# Substitutions in an antibody Fv against P78833

The target is the protein with UniProt accession P78833. The site considered here combines its N-terminal loop, a helix, and neighbouring strands and loops.

Target sequence: MSFPASTHVYIAKIIGKKGEGDKILDLLSKVNEHVLKSEPFTKTYYFARDAKNPDYIFGLELYDSKEVLENSHKTSNPFLAFANYLTSTHAPLAEPLQLLNFKVVDGHLDKDNLGPDAKDYVLYTEYTGDSATLKQQLTVNPKADTSLIIHSLDDPSLYAVVTRYSKSGIEPGPAEISGATSVSQQVIYSGVGFLNRP

Starting Fv: VH: QVQLQQWGAGLLKPSETLSLTCAVYGGSFSDYYWSWIRQPPGKGLEWIGEIYHSGSTNYNPSLKSRVTISVETSKNQFSLKLSSVTAADTAVYYCARGDYWSGSFDYWGRGTLVTVSS VL: DIEMTQSPDSLAVSLGERATINCRSSQSVLYSSNNKNYLAWYQQNPGQPPKLLIYWASTRESGVPDRFSGSGSGTDFTLTISSLQAEDVAVYYCQQYYSTPYTFGQGTKVEIK

Folding the sequences together gives this model.
């Protein structure tokens, strides 16, 4: 699988106050409708809940370039409505929005959207450690429907892996990587959007 | 330690609606699927359906037209309604936790015998 | 629907002897993408709810004695009790969780000969 070298990846960590997850996802579903219709160079636009905290919203966004993001997505009316809600005096976030910048190292996307009736989950795993060692040890899982290895543009020691299987029952726990000094995993479910443009 | 406690009426007449509630104690409500499973006396187990804390449901197609499973997340409770009961619906009804990671049922309620009179 | 068929329907085994229960699914419960068999085994004592023994076809649930083991793949599975104890007198069920509706075998009653 190849991605253009210009491919820009965002990981969004949106930690809402208690009860805010539904509204945040509702606004993001409207952004997704606009992205599908009007932003053909957006490869992935997927937002979903953390399985342990339903008000913690995880986002995965892939754009053909950072310029696509800045010139079309950030200026759209649905995005502005979403962004204005997050910064409103209602103050829906428990923590400041985290928007992490990555590039693609290797991997593939799938064509299936995660629907509310699917038992499929997405695993998002962060590995921190020696960059060269992590790059060598992290490998694409060819049996996964989505297997994406990304490297932080903000923190060279940080890699992340996004994995999806089309059937439920994925064995929990991250792969052991000897080069990692820190590992964290999120299980993500019941999202809106797409992992690969239909 | 996770415990599931269930309650509801145990004796019904034909055409009535079966209604059972299950409360979850000692564990996370939001990380699991919650199921209803029934067992006619002296017979095997039949999965009725499941619900996630979001309200998302999956039902056994054989019962789908008569089944409603609902959730009250603020109380860590979920419930079963089965409409238009007949003698064939006489069974012990169990609530159970679906283990997301293994996909199996690791905790069960004690069961409620529901008898539909003739 | 995936049908689950157990054999035998009942089994009498001397104390300390090996008990073997078979389960067959009407279609494969092996998911090729993760190489996992979506199959569980339960023990049910009279008047009590089922108790999970084995999941993923061969993984023992925490607290289950080593004498219980599961094996098999695809469509054919086996629960083995290596040395039957008095407390193992129960009905045993297999269950697939590959797809909804989740379905159980008809059960196998194990008794002491």
């Amino acid at each position: 699988m190849s991605f253009p070298a210009s491919t820009h990846v965002y990981i969004a960590k949106i930690i809402g106050k208690k009860g805010e997850g539904d509204k945040i996802l509702d606004l993001l579903s409207k952004v997704n409708e606009h992205v599908l219709k009007s932003e053909p160079f957006t490869k992935t636009y997927y937002f979903a809940r953390d399985a342990k905290n339903p008000d913690y919203i995880f986002g995965l966004e892939l754009y053909d370039s950072k310029e696509v993001l800045e010139n079309s997505h950030k200026t759209s009316n649905p995005f502005l409505a979403f962004a204005n809600y997050l910064t409103s005096t209602h103050a829906p976030l428990a923590e400041p929005l985290q928007l992490l910048n990555f590039k693609v190292v290797d991997g593939h996307l799938d064509k299936d959207n995660l629907g509310p009736d699917a038992k499929d989950y997405v695993l998002y795993t962060e590995y921190t450690g020696d960059s060269a060692t992590l790059k060598q040890q992290l490998t694409v899982n060819p049996k996964a429907d989505t297997s994406l290895i990304i490297h932080s543009l903000d923190d060279p020691s940080l890699y992340a892996v996004v994995t999806r299987y089309s059937k439920s029952g994925i064995e929990p726990g991250p792969a052991e990587i000897s080069g990692a000094t820190s590992v964290s995993q999120q299980v993500i479910y019941s999202g809106v959007g797409f992992l690969n443009r239909p | 330690q996770v415990q599931l406690q269930q309650w509801g009426a145990g004796l019904l007449k034909p055409s009535e609606t079966l209604s059972l509630t299950c409360a979850v104690y000692g564990g996370s409500f939001s990380d699991y699927y919650w199921s209803w499973i029934r067992q006619p006396p002296g017979k095997g187990l039949e999965w009725i359906g499941e619900i996630y804390h979001s309200g998302s449901t999956n039902y056994n197609p054989s019962l789908k037209s008569r089944v409603t499973i609902s959730v009250e997340t603020s109380k860590n409770q979920f419930s079963l309604k089965l409409s238009s009961v007949t003698a064939a619906d006489t069974a012990v009804y169990y609530c159970a936790r679906g283990d997301y990671w293994s996909g199996s049922f690791d905790y069960w309620g004690r069961g409620t015998l529901v008898t539909v009179s003739s | 629907d995936i049908e689950m068929t157990q054999s035998p329907d009942s089994l009498a085994v001397s104390l300390g002897e090996r008990a073997t229960i078979n389960c067959r699914s009407s279609q494969s419960v092996l998911y090729s993408s993760n190489n996992k068999n979506y199959l569980a085994w339960y023990q049910q004592n009279p008047g009590q709810p089922p108790k999970l023994l084995i999941y993923w076809a061969s993984t023992r649930e925490s607290g289950v004695p080593d004498r219980f083991s599961g094996s098999g793949s695809g469509t054919d599975f086996t629960l083995t009790i290596s040395s039957l104890q008095a407390e193992d007198v129960a009905v045993y069920y297999c269950q697939q969780y590959y797809s909804t509706p989740y379905t159980f075998g008809q059960g196998t009653k194990v008794e002491i000969k």

Numbering is sequential along each chain, not by an antibody scheme. Binder residues are marked heavy or light, and all others are the target's. Every structure and effect on binding comes from computation, not experiment. Each design is built on and compared with the template, the best design so far.

## Design 1: light Ser32Tyr

The starting Fv has no reliable pose, so light Ser32 in CDR-L1 has no assignable contacts. What does tyrosine do here?

Result: The substitution is predicted to be neutral. The pose stays uncertain, and the template stands.

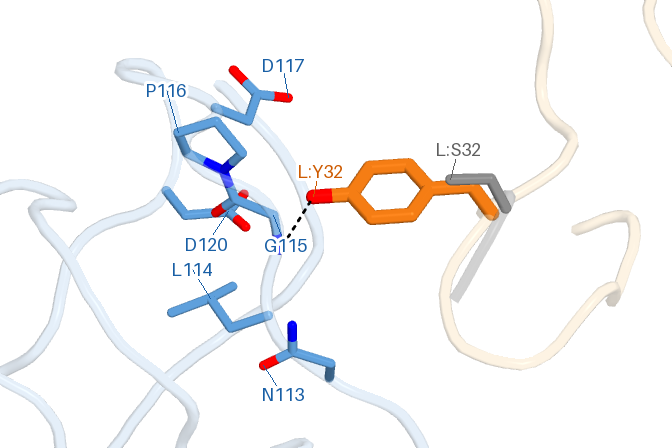
Light Ser32Tyr with target Asn113 to Asp117, showing the old side chain in gray, the new in orange and the target in blue. Throughout, dashed lines are the polar contacts of just the one model drawn; the text counts only contacts that most of the models share.

## Design 2: heavy Ser102Trp, light Asn35Tyr

Neither polar residue, in CDR-H3 and CDR-L1 respectively, has a known partner. What if both become aromatic?

Result: The pair is predicted to be neutral and is dropped, as the added rings establish no dependable pose.

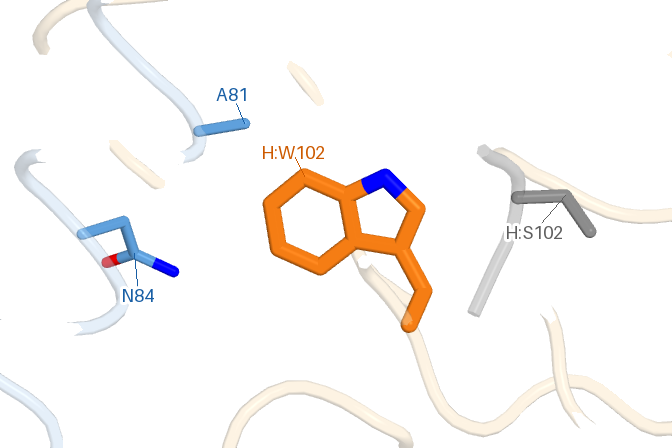
Heavy Ser102Trp with target Ala81 and Asn84.

## Design 3: heavy Ser102Trp

Heavy Ser102 still lacks defined contacts. How does tryptophan fare alone?

Result: There is no predicted gain or loss. The Fv remains unplaced, and serine stays.

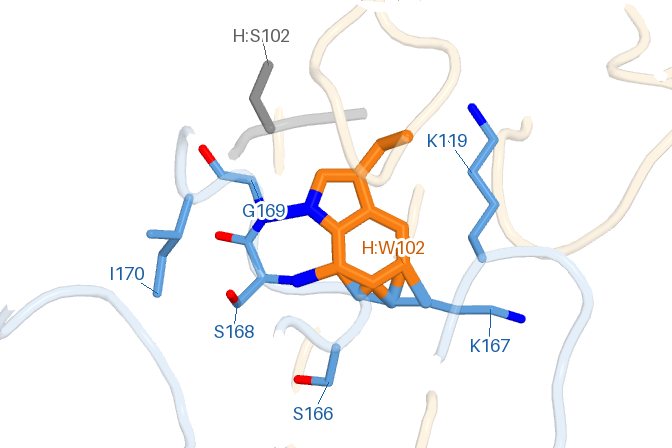
Heavy Ser102Trp with target Lys119 and Ser166 to Ile170.

## Design 4: heavy Ser56Tyr, Trp101Asp, Ser102Trp

None of these residues has an established partner. What happens when CDR-H2 gains a ring and CDR-H3 shifts its tryptophan along, leaving an aspartate?

Result: This too is predicted to be neutral, without a credible pose, and is set aside.

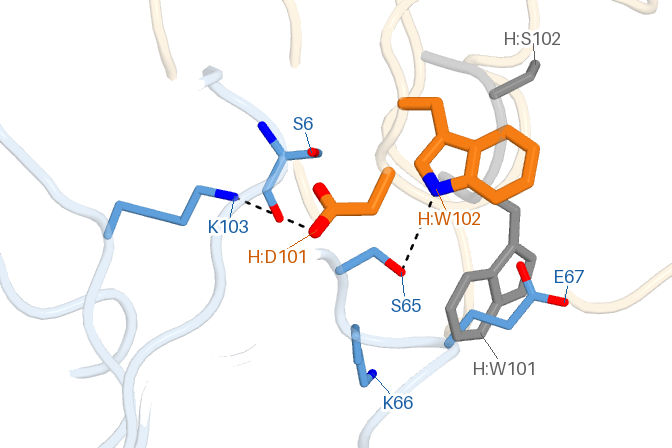
Heavy Trp101Asp and Ser102Trp with target Ser6, Ser65, Lys66 and Glu67.

## Design 5: light Thr100Tyr

Light Thr100 lies in CDR-L3, its contacts likewise undefined. What does a longer, aromatic side chain do?

Result: A large predicted gain makes this the template, now with a defined pose. Light Tyr100 rests against Ala5 and hydrogen-bonds to Lys103. Its ring and distant hydroxyl probably supply a reach that threonine lacks.

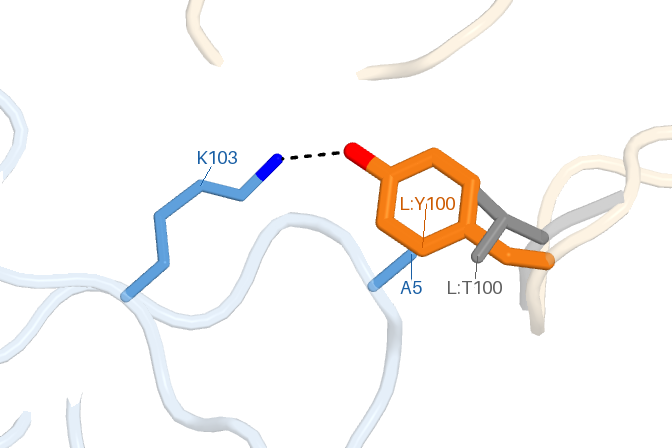
Light Thr100Tyr with target Ala5 and Lys103.

## Design 6: heavy Ser56Tyr, Trp101Asp, Ser102Trp; light Ser33Asp

Heavy Trp101 packs against His8, Tyr63 to Lys66 and Leu69, and its backbone bonds to Ser6. Heavy Ser56 grazes the His151 region, heavy Ser102 brushes Ser6, and light Ser33 in CDR-L1 meets Lys43. What follows from replacing all four?

Result: The design is predicted to bind far more weakly and is discarded. The pose becomes unreliable, possibly because heavy Trp101's broad packing goes uncompensated.

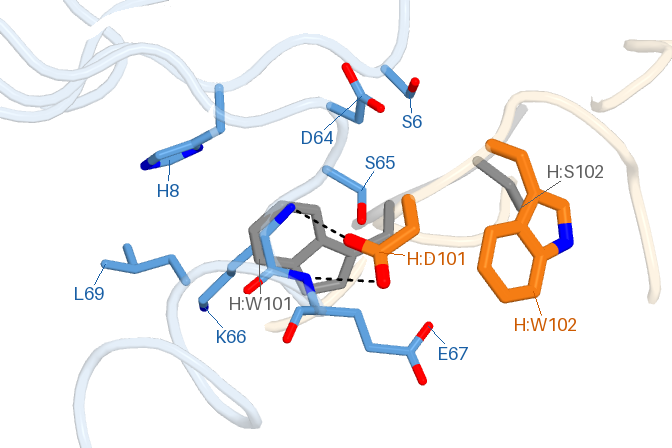
Heavy Trp101Asp and Ser102Trp with target Ser6, His8 and Asp64 to Glu67.

## Design 7: heavy Asp99Arg, Trp101Asp

In CDR-H3, heavy Asp99 has no stable partner, while heavy Trp101 covers His8 and the helix start. How does rearranging the loop's charges fare?

Result: The pair is predicted to be deleterious, with some doubt, and is not kept. Heavy Arg99 forms a salt bridge with Glu67, but heavy Asp101 brings a like charge near that glutamate, and heavy Tyr100 leaves His8. Repulsion and lost packing may outweigh the bridge.

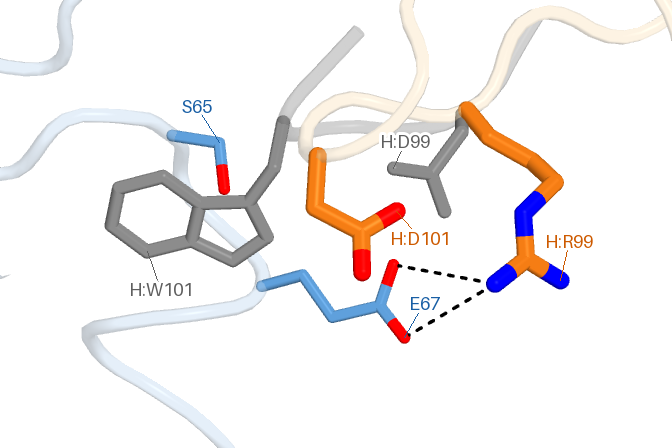
Heavy Asp99Arg and Trp101Asp with target Ser65 and Glu67.

## Design 8: heavy Tyr100Trp, Trp101Asp

Heavy Tyr100 hydrogen-bonds to His8 and packs against it and Leu153, beside heavy Trp101's patch. What if the tryptophan moves back one position, with aspartate following?

Result: The exchange is predicted to be roughly neutral, so the template stands. Heavy Trp100 takes over most of the patch, and heavy Asp101 bonds to the Lys66 backbone. A neighbouring ring can apparently cover for the lost one.

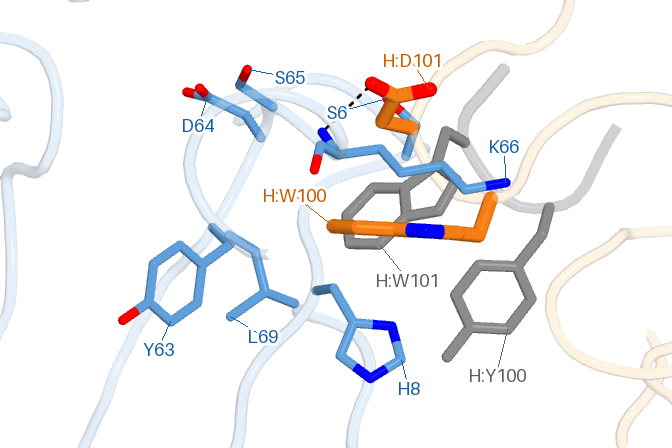
Heavy Tyr100Trp and Trp101Asp with target His8, Tyr63, Lys66 and Leu69.

## Design 9: heavy Asp31Ser, Trp101Asp, Ser102Tyr

Heavy Asp31 in CDR-H1 has no lasting contact, heavy Trp101 packs broadly, and heavy Ser102 skims Ser6. What comes of relocating both an acid and a ring?

Result: The predicted loss is large, and the design is dropped. No trustworthy pose remains to show which substitution is responsible.

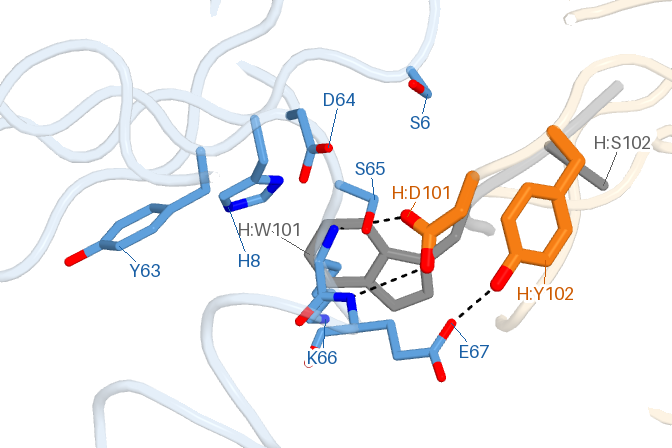
Heavy Trp101Asp and Ser102Tyr with target Ser6, His8 and Tyr63 to Glu67.

## Design 10: heavy Ser56Tyr, Trp101Asp, Ser102Trp, Ser104Tyr

Heavy Ser56 and Ser102 only graze the target, heavy Trp101 lies against the helix start, and heavy Ser104 in CDR-H3 has no steady partner. How does this combination fare?

Result: It is predicted to bind far more tightly and becomes the template. Heavy Tyr56 packs against Lys103, His151 and Leu153, and heavy Trp102 against Ser6 and Ser65. Heavy Asp101 bonds to the backbone of Lys66 and Glu67, plausibly capping the helix's exposed amides despite the nearby acid.

Heavy Tyr104 finds no partner. Design 6 lacks it and carries light Asp33, so either difference could underlie the opposite outcomes.

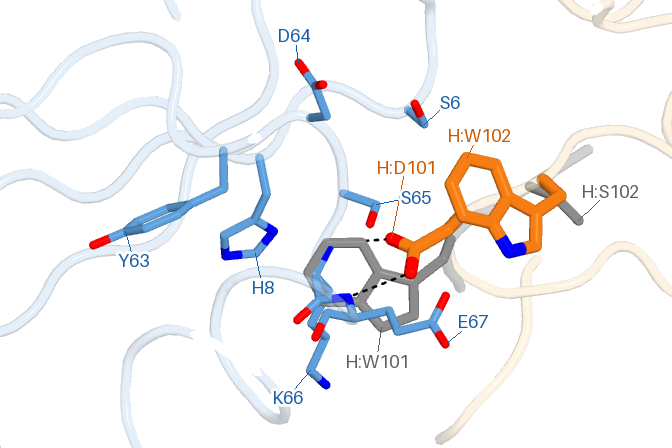
Heavy Trp101Asp and Ser102Trp with target Ser6, His8 and Tyr63 to Glu67.

## Design 11: heavy Asp31Ser, Gly98Glu, Asp99Arg, Phe105Leu

None of these residues, one in CDR-H1 and three in CDR-H3, touches the target consistently. What does replacing them do?

Result: The set is predicted to be beneficial and is carried forward. Heavy Arg99 forms a salt bridge with Glu67, perhaps offsetting the charge of heavy Asp101. Heavy Ser31 brushes Lys66, while heavy Glu98 and Leu105 make no stable contact. No substitution's contribution is isolated.

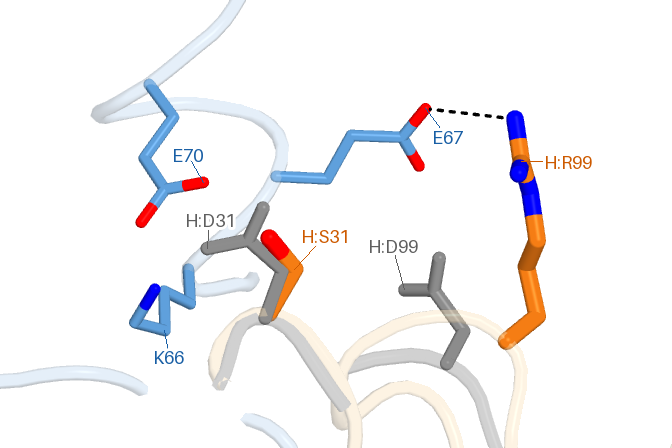
Heavy Asp99Arg and Asp31Ser with target Lys66, Glu67 and Glu70.

## Design 12: heavy Asn58Asp, Lys64Gln; light Asn35Tyr

Heavy Lys64, in the framework, sits near the similarly charged Lys135. Heavy Asn58 in CDR-H2 and light Asn35 lack steady partners. What if all three change?

Result: Predicted binding is about the same, and the template stays. None of the new residues engages the target. Relief of repulsion may be cancelled by the loss of salt bridges from heavy Arg99 to Glu67 and heavy Asp101 to Lys103.

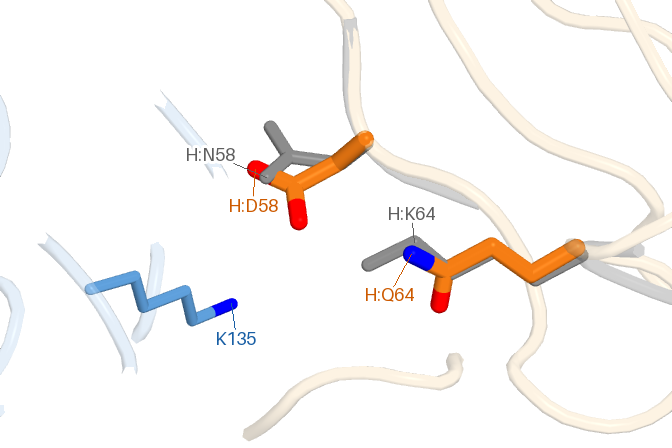
Heavy Lys64Gln and Asn58Asp with target Lys135.

## Design 13: heavy Tyr33Lys; light Tyr98Met, Tyr100Trp

Heavy Tyr33 in CDR-H1 leans on Lys103. In CDR-L3, light Tyr98 contacts Pro4 and the Ala5 backbone, and light Tyr100 packs against Ala5. What does exchanging these tyrosines do?

Result: It is predicted to be strongly deleterious, leaving no reliable pose, so the tyrosines stay. Lysine may repel Lys103, or the light replacements may fit the N-terminal loop poorly.

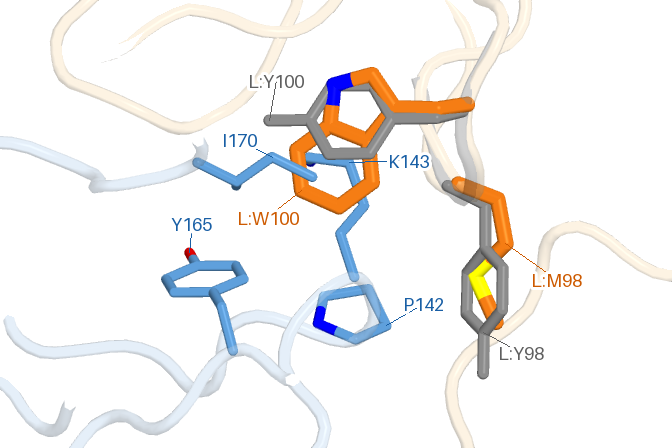
Light Tyr98Met and Tyr100Trp with target Pro142, Lys143, Tyr165 and Ile170, the old binder overlaid on the new pose.

## Design 14: heavy Ser31Asp, Asn58Asp

Heavy Ser31 lightly touches Lys66, and heavy Asn58 remains unpartnered. How do two aspartates fare?

Result: This design is predicted to bind more tightly and becomes the template. The restored heavy Asp31 now forms a salt bridge with Lys66, although heavy Asp101 loses its bridge to Lys103. The new pairing is a plausible cause, since heavy Asp58 makes no lasting contact, but neither substitution is tested alone.

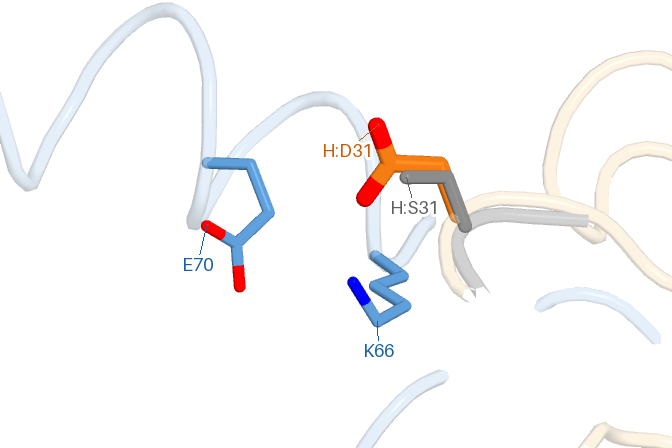
Heavy Ser31Asp with target Lys66 and Glu70.

## Design 15: heavy Tyr56Glu

Heavy Tyr56 lies across Lys103, His151 and Leu153. What does an acid do beside that lysine?

Result: The outcome is a predicted loss, so tyrosine stays. Heavy Glu56 hydrogen-bonds to His151 but packs only against Leu153. This patch seems to prefer a broad ring to a charge.

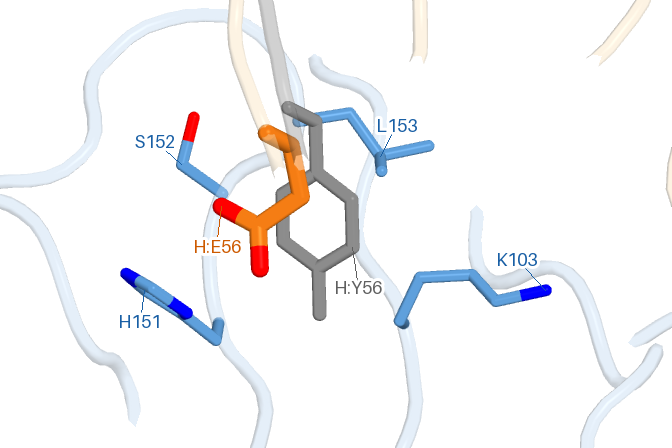
Heavy Tyr56Glu with target Lys103 and His151 to Leu153.

## Design 16: heavy Ser54Tyr

Heavy Ser54 in CDR-H2 hydrogen-bonds to the Leu153 backbone. What does a ring do here?

Result: It is predicted to be deleterious and is not kept. Heavy Tyr54 packs against Asp154 but loses the backbone bond, which probably needs serine's short reach.

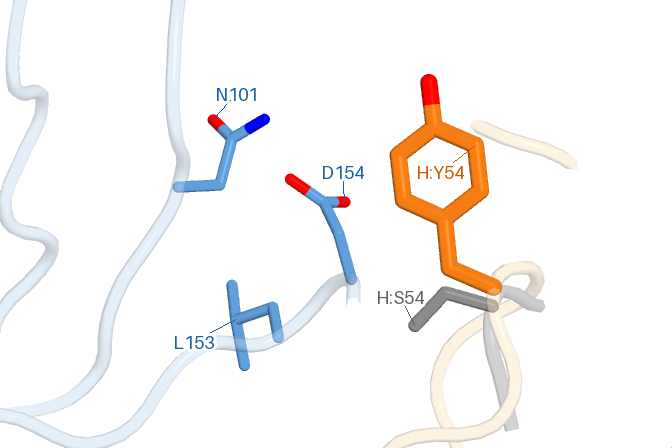
Heavy Ser54Tyr with target Asn101, Leu153 and Asp154.

## What the target wants

Design 14 is the best overall, predicted to bind far more tightly than the start. It carries light Thr100Tyr and heavy Ser56Tyr, Asn58Asp, Gly98Glu, Asp99Arg, Trp101Asp, Ser102Trp, Ser104Tyr and Phe105Leu.

Final Fv: VH: QVQLQQWGAGLLKPSETLSLTCAVYGGSFSDYYWSWIRQPPGKGLEWIGEIYHSGYTDYNPSLKSRVTISVETSKNQFSLKLSSVTAADTAVYYCARERYDWGYLDYWGRGTLVTVSS VL: DIEMTQSPDSLAVSLGERATINCRSSQSVLYSSNNKNYLAWYQQNPGQPPKLLIYWASTRESGVPDRFSGSGSGTDFTLTISSLQAEDVAVYYCQQYYSYPYTFGQGTKVEIK

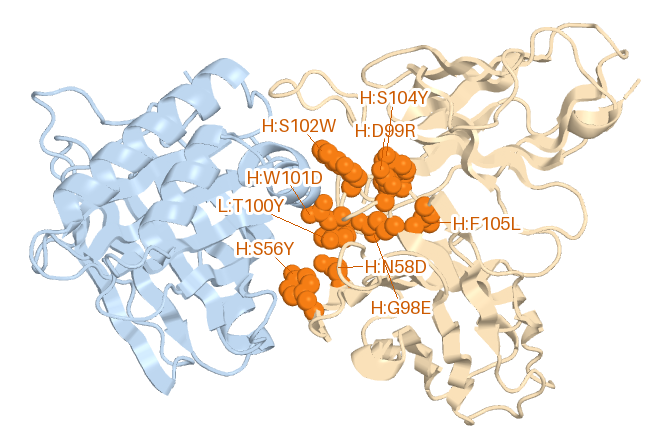
The final complex, with the target pale blue, the binder pale orange and side chains that differ from the start as orange spheres.

The predictions favor light-chain tyrosines around Pro4 and Ala5, especially light Tyr100, the only gain traced to one substitution. Near Leu153, they favor a ring at heavy 56 and a small hydrogen-bonding side chain at heavy 54. At the helix, they favor a combination: heavy Asp31 pairing with Lys66, heavy Arg99 pairing with Glu67, heavy Asp101 bonding to the backbone, and heavy Trp102 packing alongside.

They disfavor glutamate at heavy 56, tyrosine at heavy 54, and replacing heavy Tyr33 together with light Tyr98 and Tyr100. They also caution against treating heavy Trp101Asp as transferable, since its predicted effect depends on the substitutions that accompany it.